User: What is the target, and where does the binder sit on it?

Expert: It is an Escherichia coli acyltransferase, possibly just one domain. A 91-residue minibinder lays two helices and their connecting loop across a face built of strands and loops.

User: Here is the target: MNISSGKVIIGKNVFTNQNVSINCHTFISIGDNTIIGESVKFYDHNHRFNKDGCIKDQGFTSKPIIIGNNVWIGSSSVILNGVEIGNNSVISAGSVIRSSIPENSIYKDGRVVNIMKKED

And the starting binder: EKSMRMSLAKGMSPEDRERMANNMEMLVNRALNLGDLELAERQLRDTGEQMIRRYMRKFGASSAEVIMRIKGKRVVFKVDENGEFSMKIEN

Structure prediction before any mutation:
């Protein structure tokens, strides 16, 4: 179930491919010059849990997603609520991002490493 | 430094060619700035394939080859007549 009442802000020169899904309950922003691969999905919300295990009846927890400038998100990745991805960072294809990624970083195979940004 | 070939592509204006070339060049520049050639290839193969196929569909092409030299590297994207994509980065 997807209930949306949020705001989406998309910067300049953002390139998206087919089947990108932005599922916004509260706030999702995507900075300038960011590249989003095919079938990337954003969810700024999650179902609440209770001890009875009936997830769908409890509403949602929502936390903003903030994608920086010049970010490259590989295809089929999933960006979850509360994630911030810093400027110039790259997410390899097929990633599930549950925690924020610093700027100038690469997320690959479950690991985050810093990149040396080269001029031109 | 750049060259593009698309088989059977009809109606591709000079403006369309320039737009495609600029978009592909942007991808390659970003990939080569990563400092990790394996990741650069992975990201270019992933997103570059999607982009070249999108242009092929738009212009009705059955094959395509895009070649560019950027930052001392030669990058080749190709979709052959069987629809198989390939990409390589070489010095």
């Amino acid at each position: 179930m997807n209930i949306s009442s949020g705001k989406v802000i998309i910067g300049k020169n953002v390139f998206t491919n087919q089947n990108v899904s932005i599922n916004c309950h509260t706030f999702i922003s995507i900075g300038d010059n960011t590249i989003i691969g095919e079938s990337v999905k954003f969810y700024d919300h999650n179902h609440r849990f209770n001890k009875d295990g009936c997830i769908k009846d409890q509403g949602f927890t929502s936390k903003p997603i903030i994608i920086g400038n010049n970010v490259w998100i590989g295809s089929s990745s999933v960006i979850l609520n509360g994630v911030e991805i810093g400027n110039n960072s790259v997410i390899s294809a097929g990633s599930v991002i549950r925690s924020s990624i610093p700027e100038n970083s690469i997320y690959k195979d479950g690991r985050v490493v810093n990149i040396m940004k080269k001029e031109d | 430094e750049k060259s593009m070939r698309m088989s059977l592509a009809k109606g591709m204006s000079p403006e369309d060619r320039e737009r495609m070339a600029n978009n592909m060049e942007m991808l390659v520049n970003r990939a080569l700035n990563l400092g990790d050639l394996e990741l650069a290839e992975r990201q270019l193969r992933d997103t570059g394939e999607q982009m070249i196929r999108r242009y092929m569909r738009k212009f009705g092409a059955s094959s395509a080859e895009v070649i560019m030299r950027i930052k001392g590297k030669r990058v080749v994207f190709k979709v052959d007549e069987n629809g198989e994509f390939s990409m390589k980065i070489e010095n």

How should I read the outcomes?

Expert: All structures and binding outcomes here are computed predictions rather than experimental measurements. Each mutant is compared with its parent, the best design so far.

User: What happens with Q43->E in the binder's second helix?

Expert: It is inferior by the score. Q43 packs against target W72 and V90 and hydrogen-bonds to the I91 backbone. Glutamate cannot donate a hydrogen bond, which may matter, but the mutant has no reliable pose to inspect.

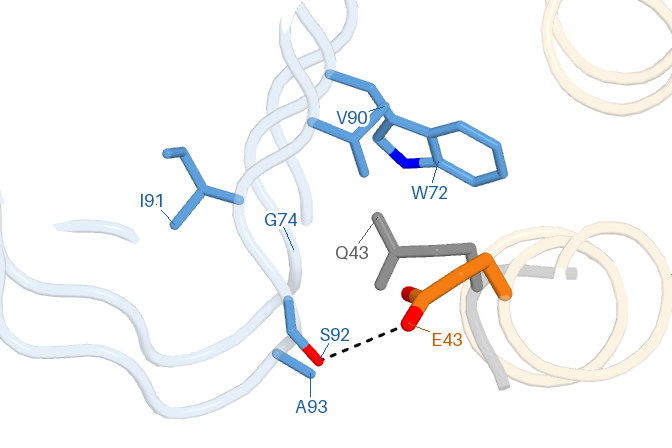
Q43->E near target W72, V90 and I91, with the old side chain gray, the new one orange and target residues blue. Here and below, any dashes link polar atoms that lie close in one sampled model; the text goes by what most predictions agree on, which may be fewer bonds.

User: And L27->F, in the first helix?

Expert: This too scores as inferior. Leucine rests against target W72. A rigid ring might crowd that spot, though the mutant's placement is too uncertain to tell.

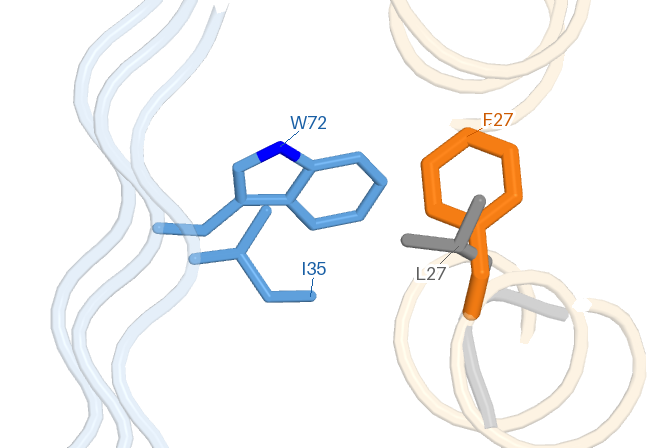
L27->F beside target I35 and W72.

User: What about R54->M, in the second helix?

Expert: The score is about level. A hydrogen bond to the target's T16 backbone gives way to packing on F15, and binder E38 loses its salt bridge to target K108. Gains and losses may cancel.

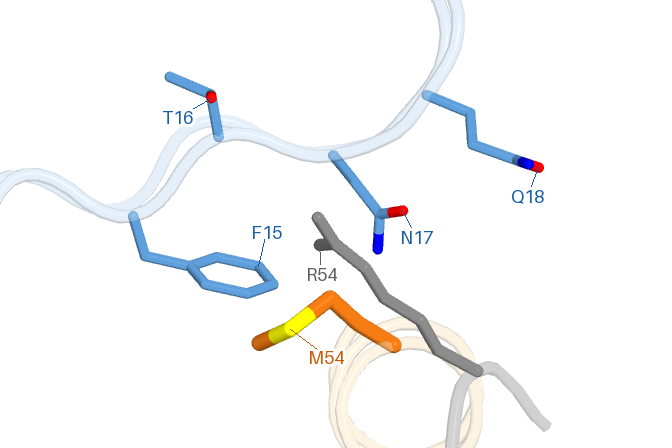
R54->M with target F15, T16 and N17.

User: How does Q43->T fare?

Expert: It is inferior by the score, with no dependable pose. Threonine may be too short to reach the target's I91 backbone as glutamine does.

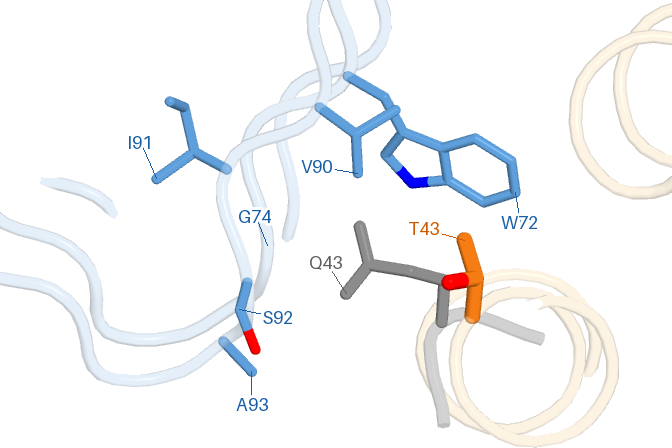
Q43->T near target W72, V90 and I91.

User: Suppose R30->I, L34->W and Q50->S come together?

Expert: The score marks the trio as inferior. In the parent, R30 hydrogen-bonds to target N33 and N70, loop residue L34 packs on V90, and Q50 hydrogen-bonds to target N17 and E38. The mutant cannot be placed reliably, and no single mutation can be blamed.

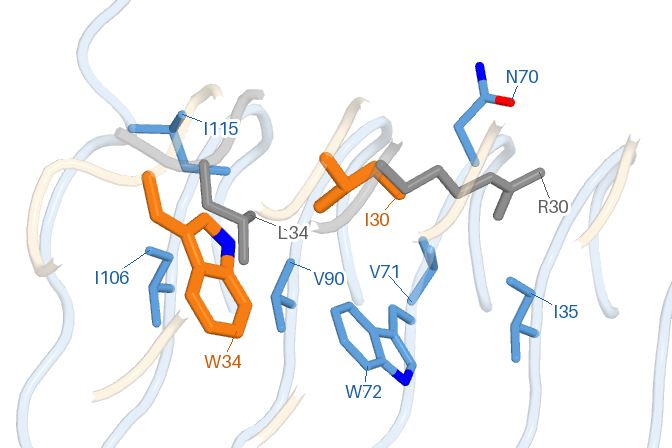
R30->I and L34->W near target N70, W72 and V90.

User: What does L44->Y do in the second helix?

Expert: It is far inferior by the score, and its pose is uncertain. Leucine only grazes target W72, so lost contacts explain little. Tyrosine might disturb the binder's own packing.

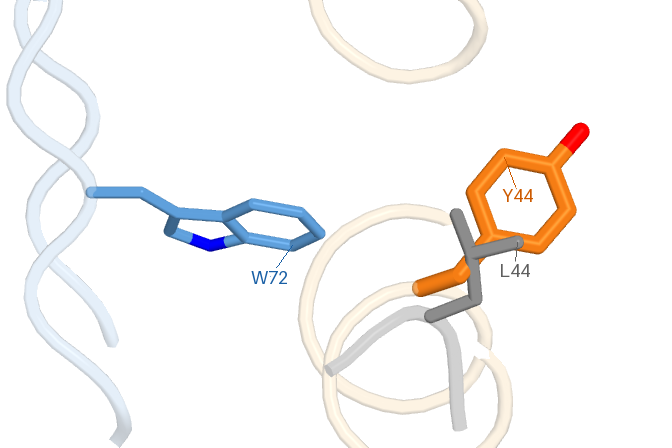
L44->Y near target W72.

User: And L39->F, earlier in that helix?

Expert: By the score it is far superior, and becomes the parent. Leucine contacts target I106 and K108; phenylalanine keeps both and adds V90 and S92, suggesting that the ring fills this largely nonpolar patch more completely. Binder L34 also reaches target I115, while binder E38 loses its salt bridge to K108.

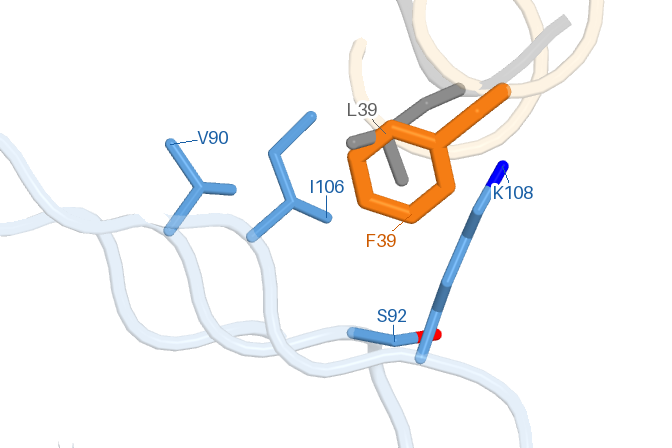
L39->F among target V90, S92, I106 and K108.

User: Does N22->R in the first helix matter?

Expert: The score is essentially unchanged, so the parent stays. Neither side chain keeps a lasting contact with the target.

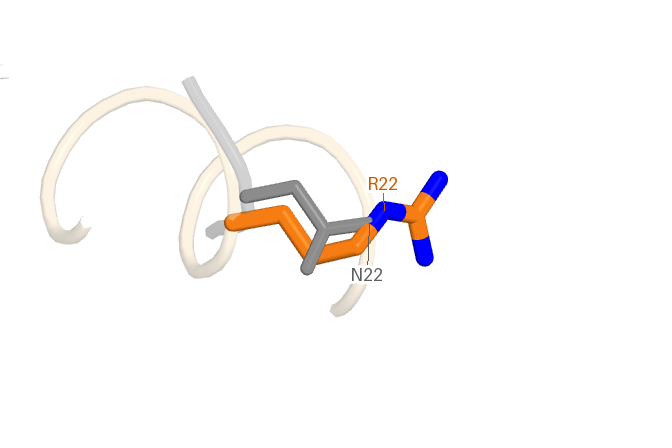
N22->R, with no target residue close enough to draw.

User: What if N22->R comes with N23->D and R30->M?

Expert: That mutant is superior by the score, and all three mutations carry forward. Positions 22 and 23, previously unengaged, now touch target N13 and F15 respectively. M30 gives up arginine's hydrogen bonds to target N70, but still packs on N70 and W72 and adds I35. A nonpolar chain plausibly suits those neighbors, yet the credit cannot be divided; N22->R alone makes no difference.

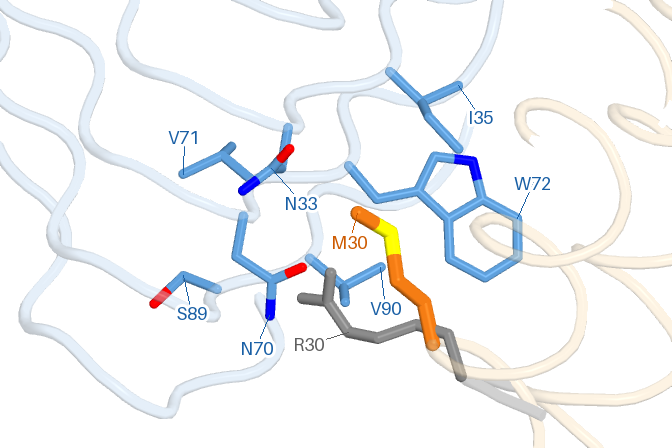
R30->M beside target I35, N70 and W72.

User: How about Y55->R in the second helix?

Expert: It comes out inferior by the score. Tyrosine packs against target F15, whereas arginine hardly reaches it. Losing that contact between aromatic rings is a likely cost.

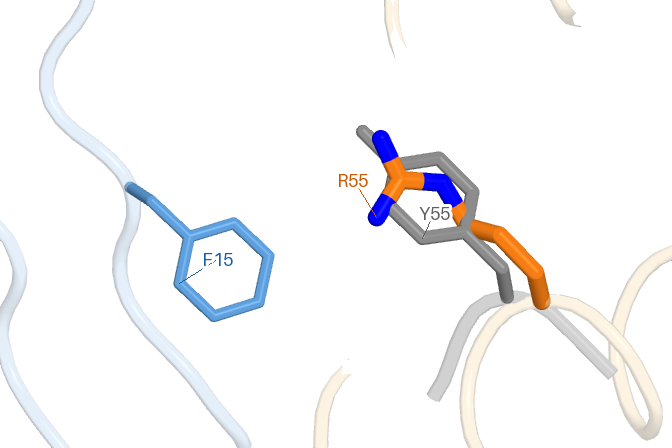
Y55->R beside target F15.

User: What does Q43->E do on the current parent?

Expert: Here it scores about even and is not kept. Both residues pack on target W72 and S92 and hydrogen-bond to the A93 backbone. Glutamate swaps the I91 backbone bond for one to S92, and binder K71 gains a salt bridge to target D120. Given the earlier result, tolerance for this charge seems to depend on the surrounding interface.

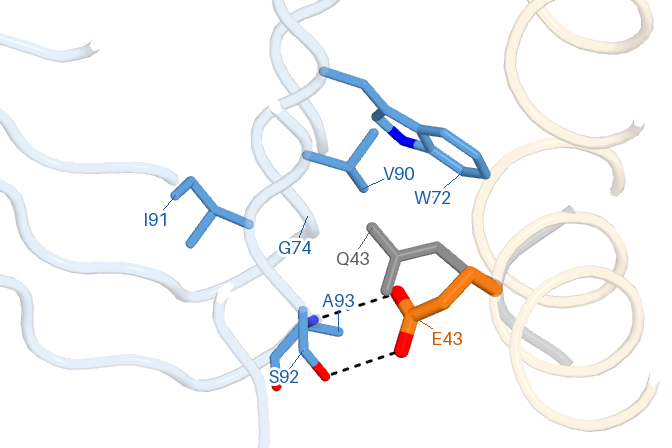
Q43->E with target W72, I91, S92 and A93.

User: And R54->Y?

Expert: The score rates it superior, making it the new parent. Tyrosine retains arginine's packing on target F15 and N17 but drops the T16 backbone bond. That bond looks dispensable, as with methionine, and a flat ring may fit beside F15 better than a flexible chain.

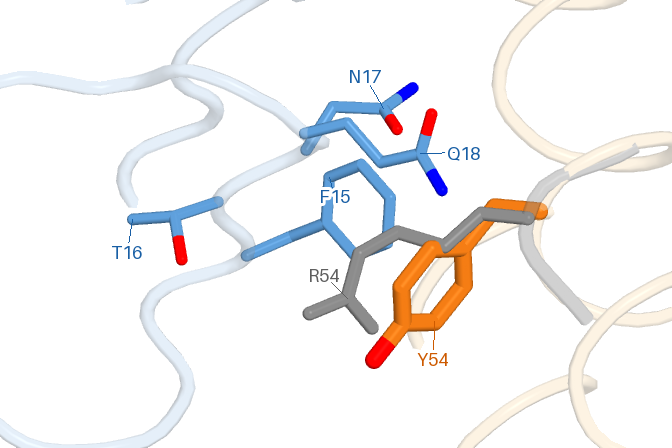
R54->Y with target F15, T16 and N17.

User: What about A9->S, in a binder loop?

Expert: It ties with the parent, roughly, and is left behind. Neither residue engages the target consistently.

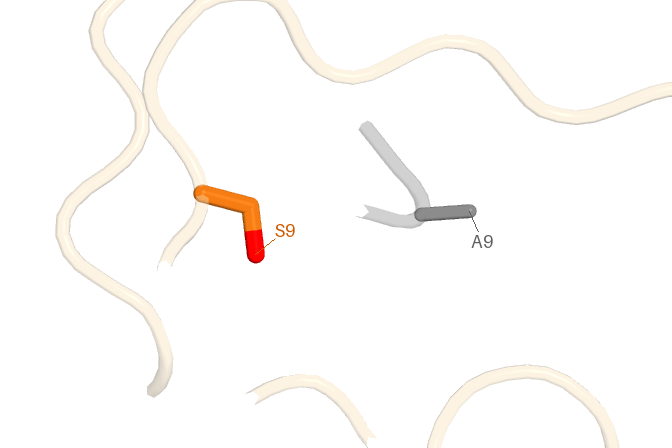
A9->S, with the old binder laid onto the new pose and no target residue close enough to draw.

User: How does L27->I turn out?

Expert: It is inferior by the score. Both isomers pack on target I35 and W72, but binder M30 loses I35, and Q43 shifts from target S92 to V90. With phenylalanine also unfavorable, leucine's particular shape seems to matter here.

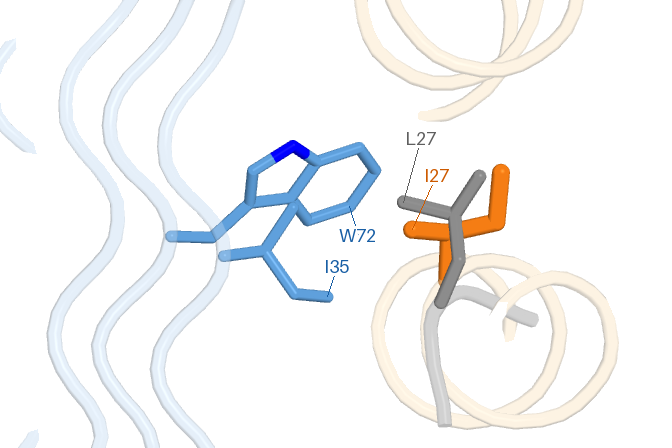
L27->I beside target I35 and W72.

User: And the same swap in the connecting loop, L34->I?

Expert: This one is superior by the score and takes over as parent. Isoleucine keeps target V90, I106 and I115 and adds W72. Binder G35 and D36 gain backbone-to-backbone hydrogen bonds with target I115 and K117 respectively, and D36 also touches E119. Branching near the backbone may favor an extended loop that can pair with this stretch.

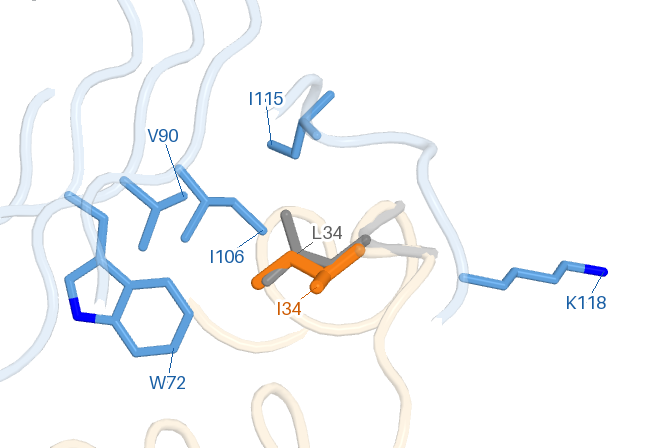
L34->I among target W72, V90, I106 and I115.

User: What comes of R57->T, in the second helix?

Expert: The score hardly moves, and the parent stands. Arginine only brushes target N17 and Q18, so threonine's lack of contact probably costs little.

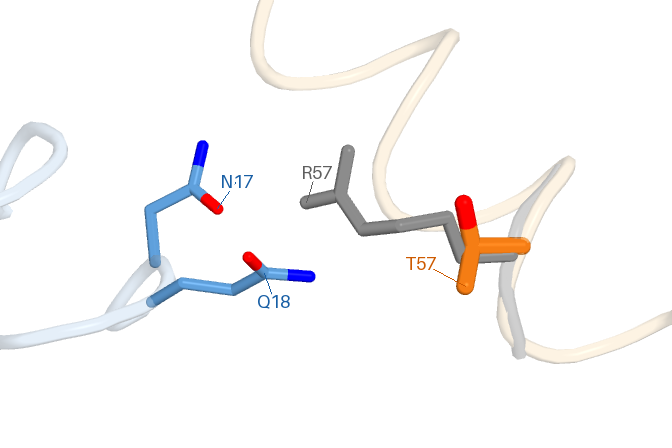
R57->T near target N17 and Q18.

User: And L44->I?

Expert: It ranks as inferior by the score. Either residue just skims target W72, but binder D36, Q43 and Y55 lose packing on target E119, S92 and F15 respectively, while Q43 gains V90. As with tyrosine, the effect may be indirect, through how the helix sits.

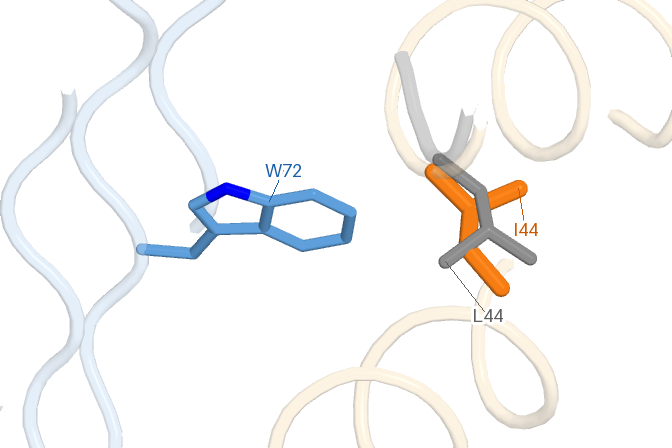
L44->I near target W72.

User: Which design is best overall?

Expert: The one combining N22->R, N23->D, R30->M, L34->I, L39->F and R54->Y. It is far superior to the start by the score, with a confidently predicted interface.

Its sequence is: EKSMRMSLAKGMSPEDRERMARDMEMLVNMALNIGDLEFAERQLRDTGEQMIRYYMRKFGASSAEVIMRIKGKRVVFKVDENGEFSMKIEN

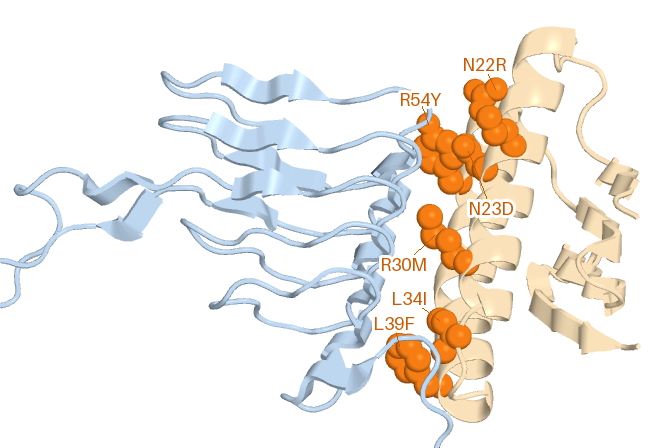
The whole final complex, with the target pale blue, the binder pale orange and side chains that differ from the start as orange spheres.

User: So what does this target want from a binder?

Expert: The predictions favor nonpolar cover around target W72 and I35, from binder M26, L27, M30 and A31. They favor isoleucine at binder position 34 and phenylalanine at 39 over target V90 and I106, and tyrosines at 54 and 55 against F15.

Polar contacts complete the modelled interface: binder Q43 bonds to the target's I91 and A93 backbone, T47 to W72, and D46 and Q50 to S75, while the connecting loop pairs with I115 and K117.

The predictions disfavor phenylalanine or isoleucine at binder position 27, tyrosine or isoleucine at 44, arginine at 55 and threonine at 43, where glutamate is at best neutral. Favored contacts appear to depend on side-chain shape as much as on hydrophobicity.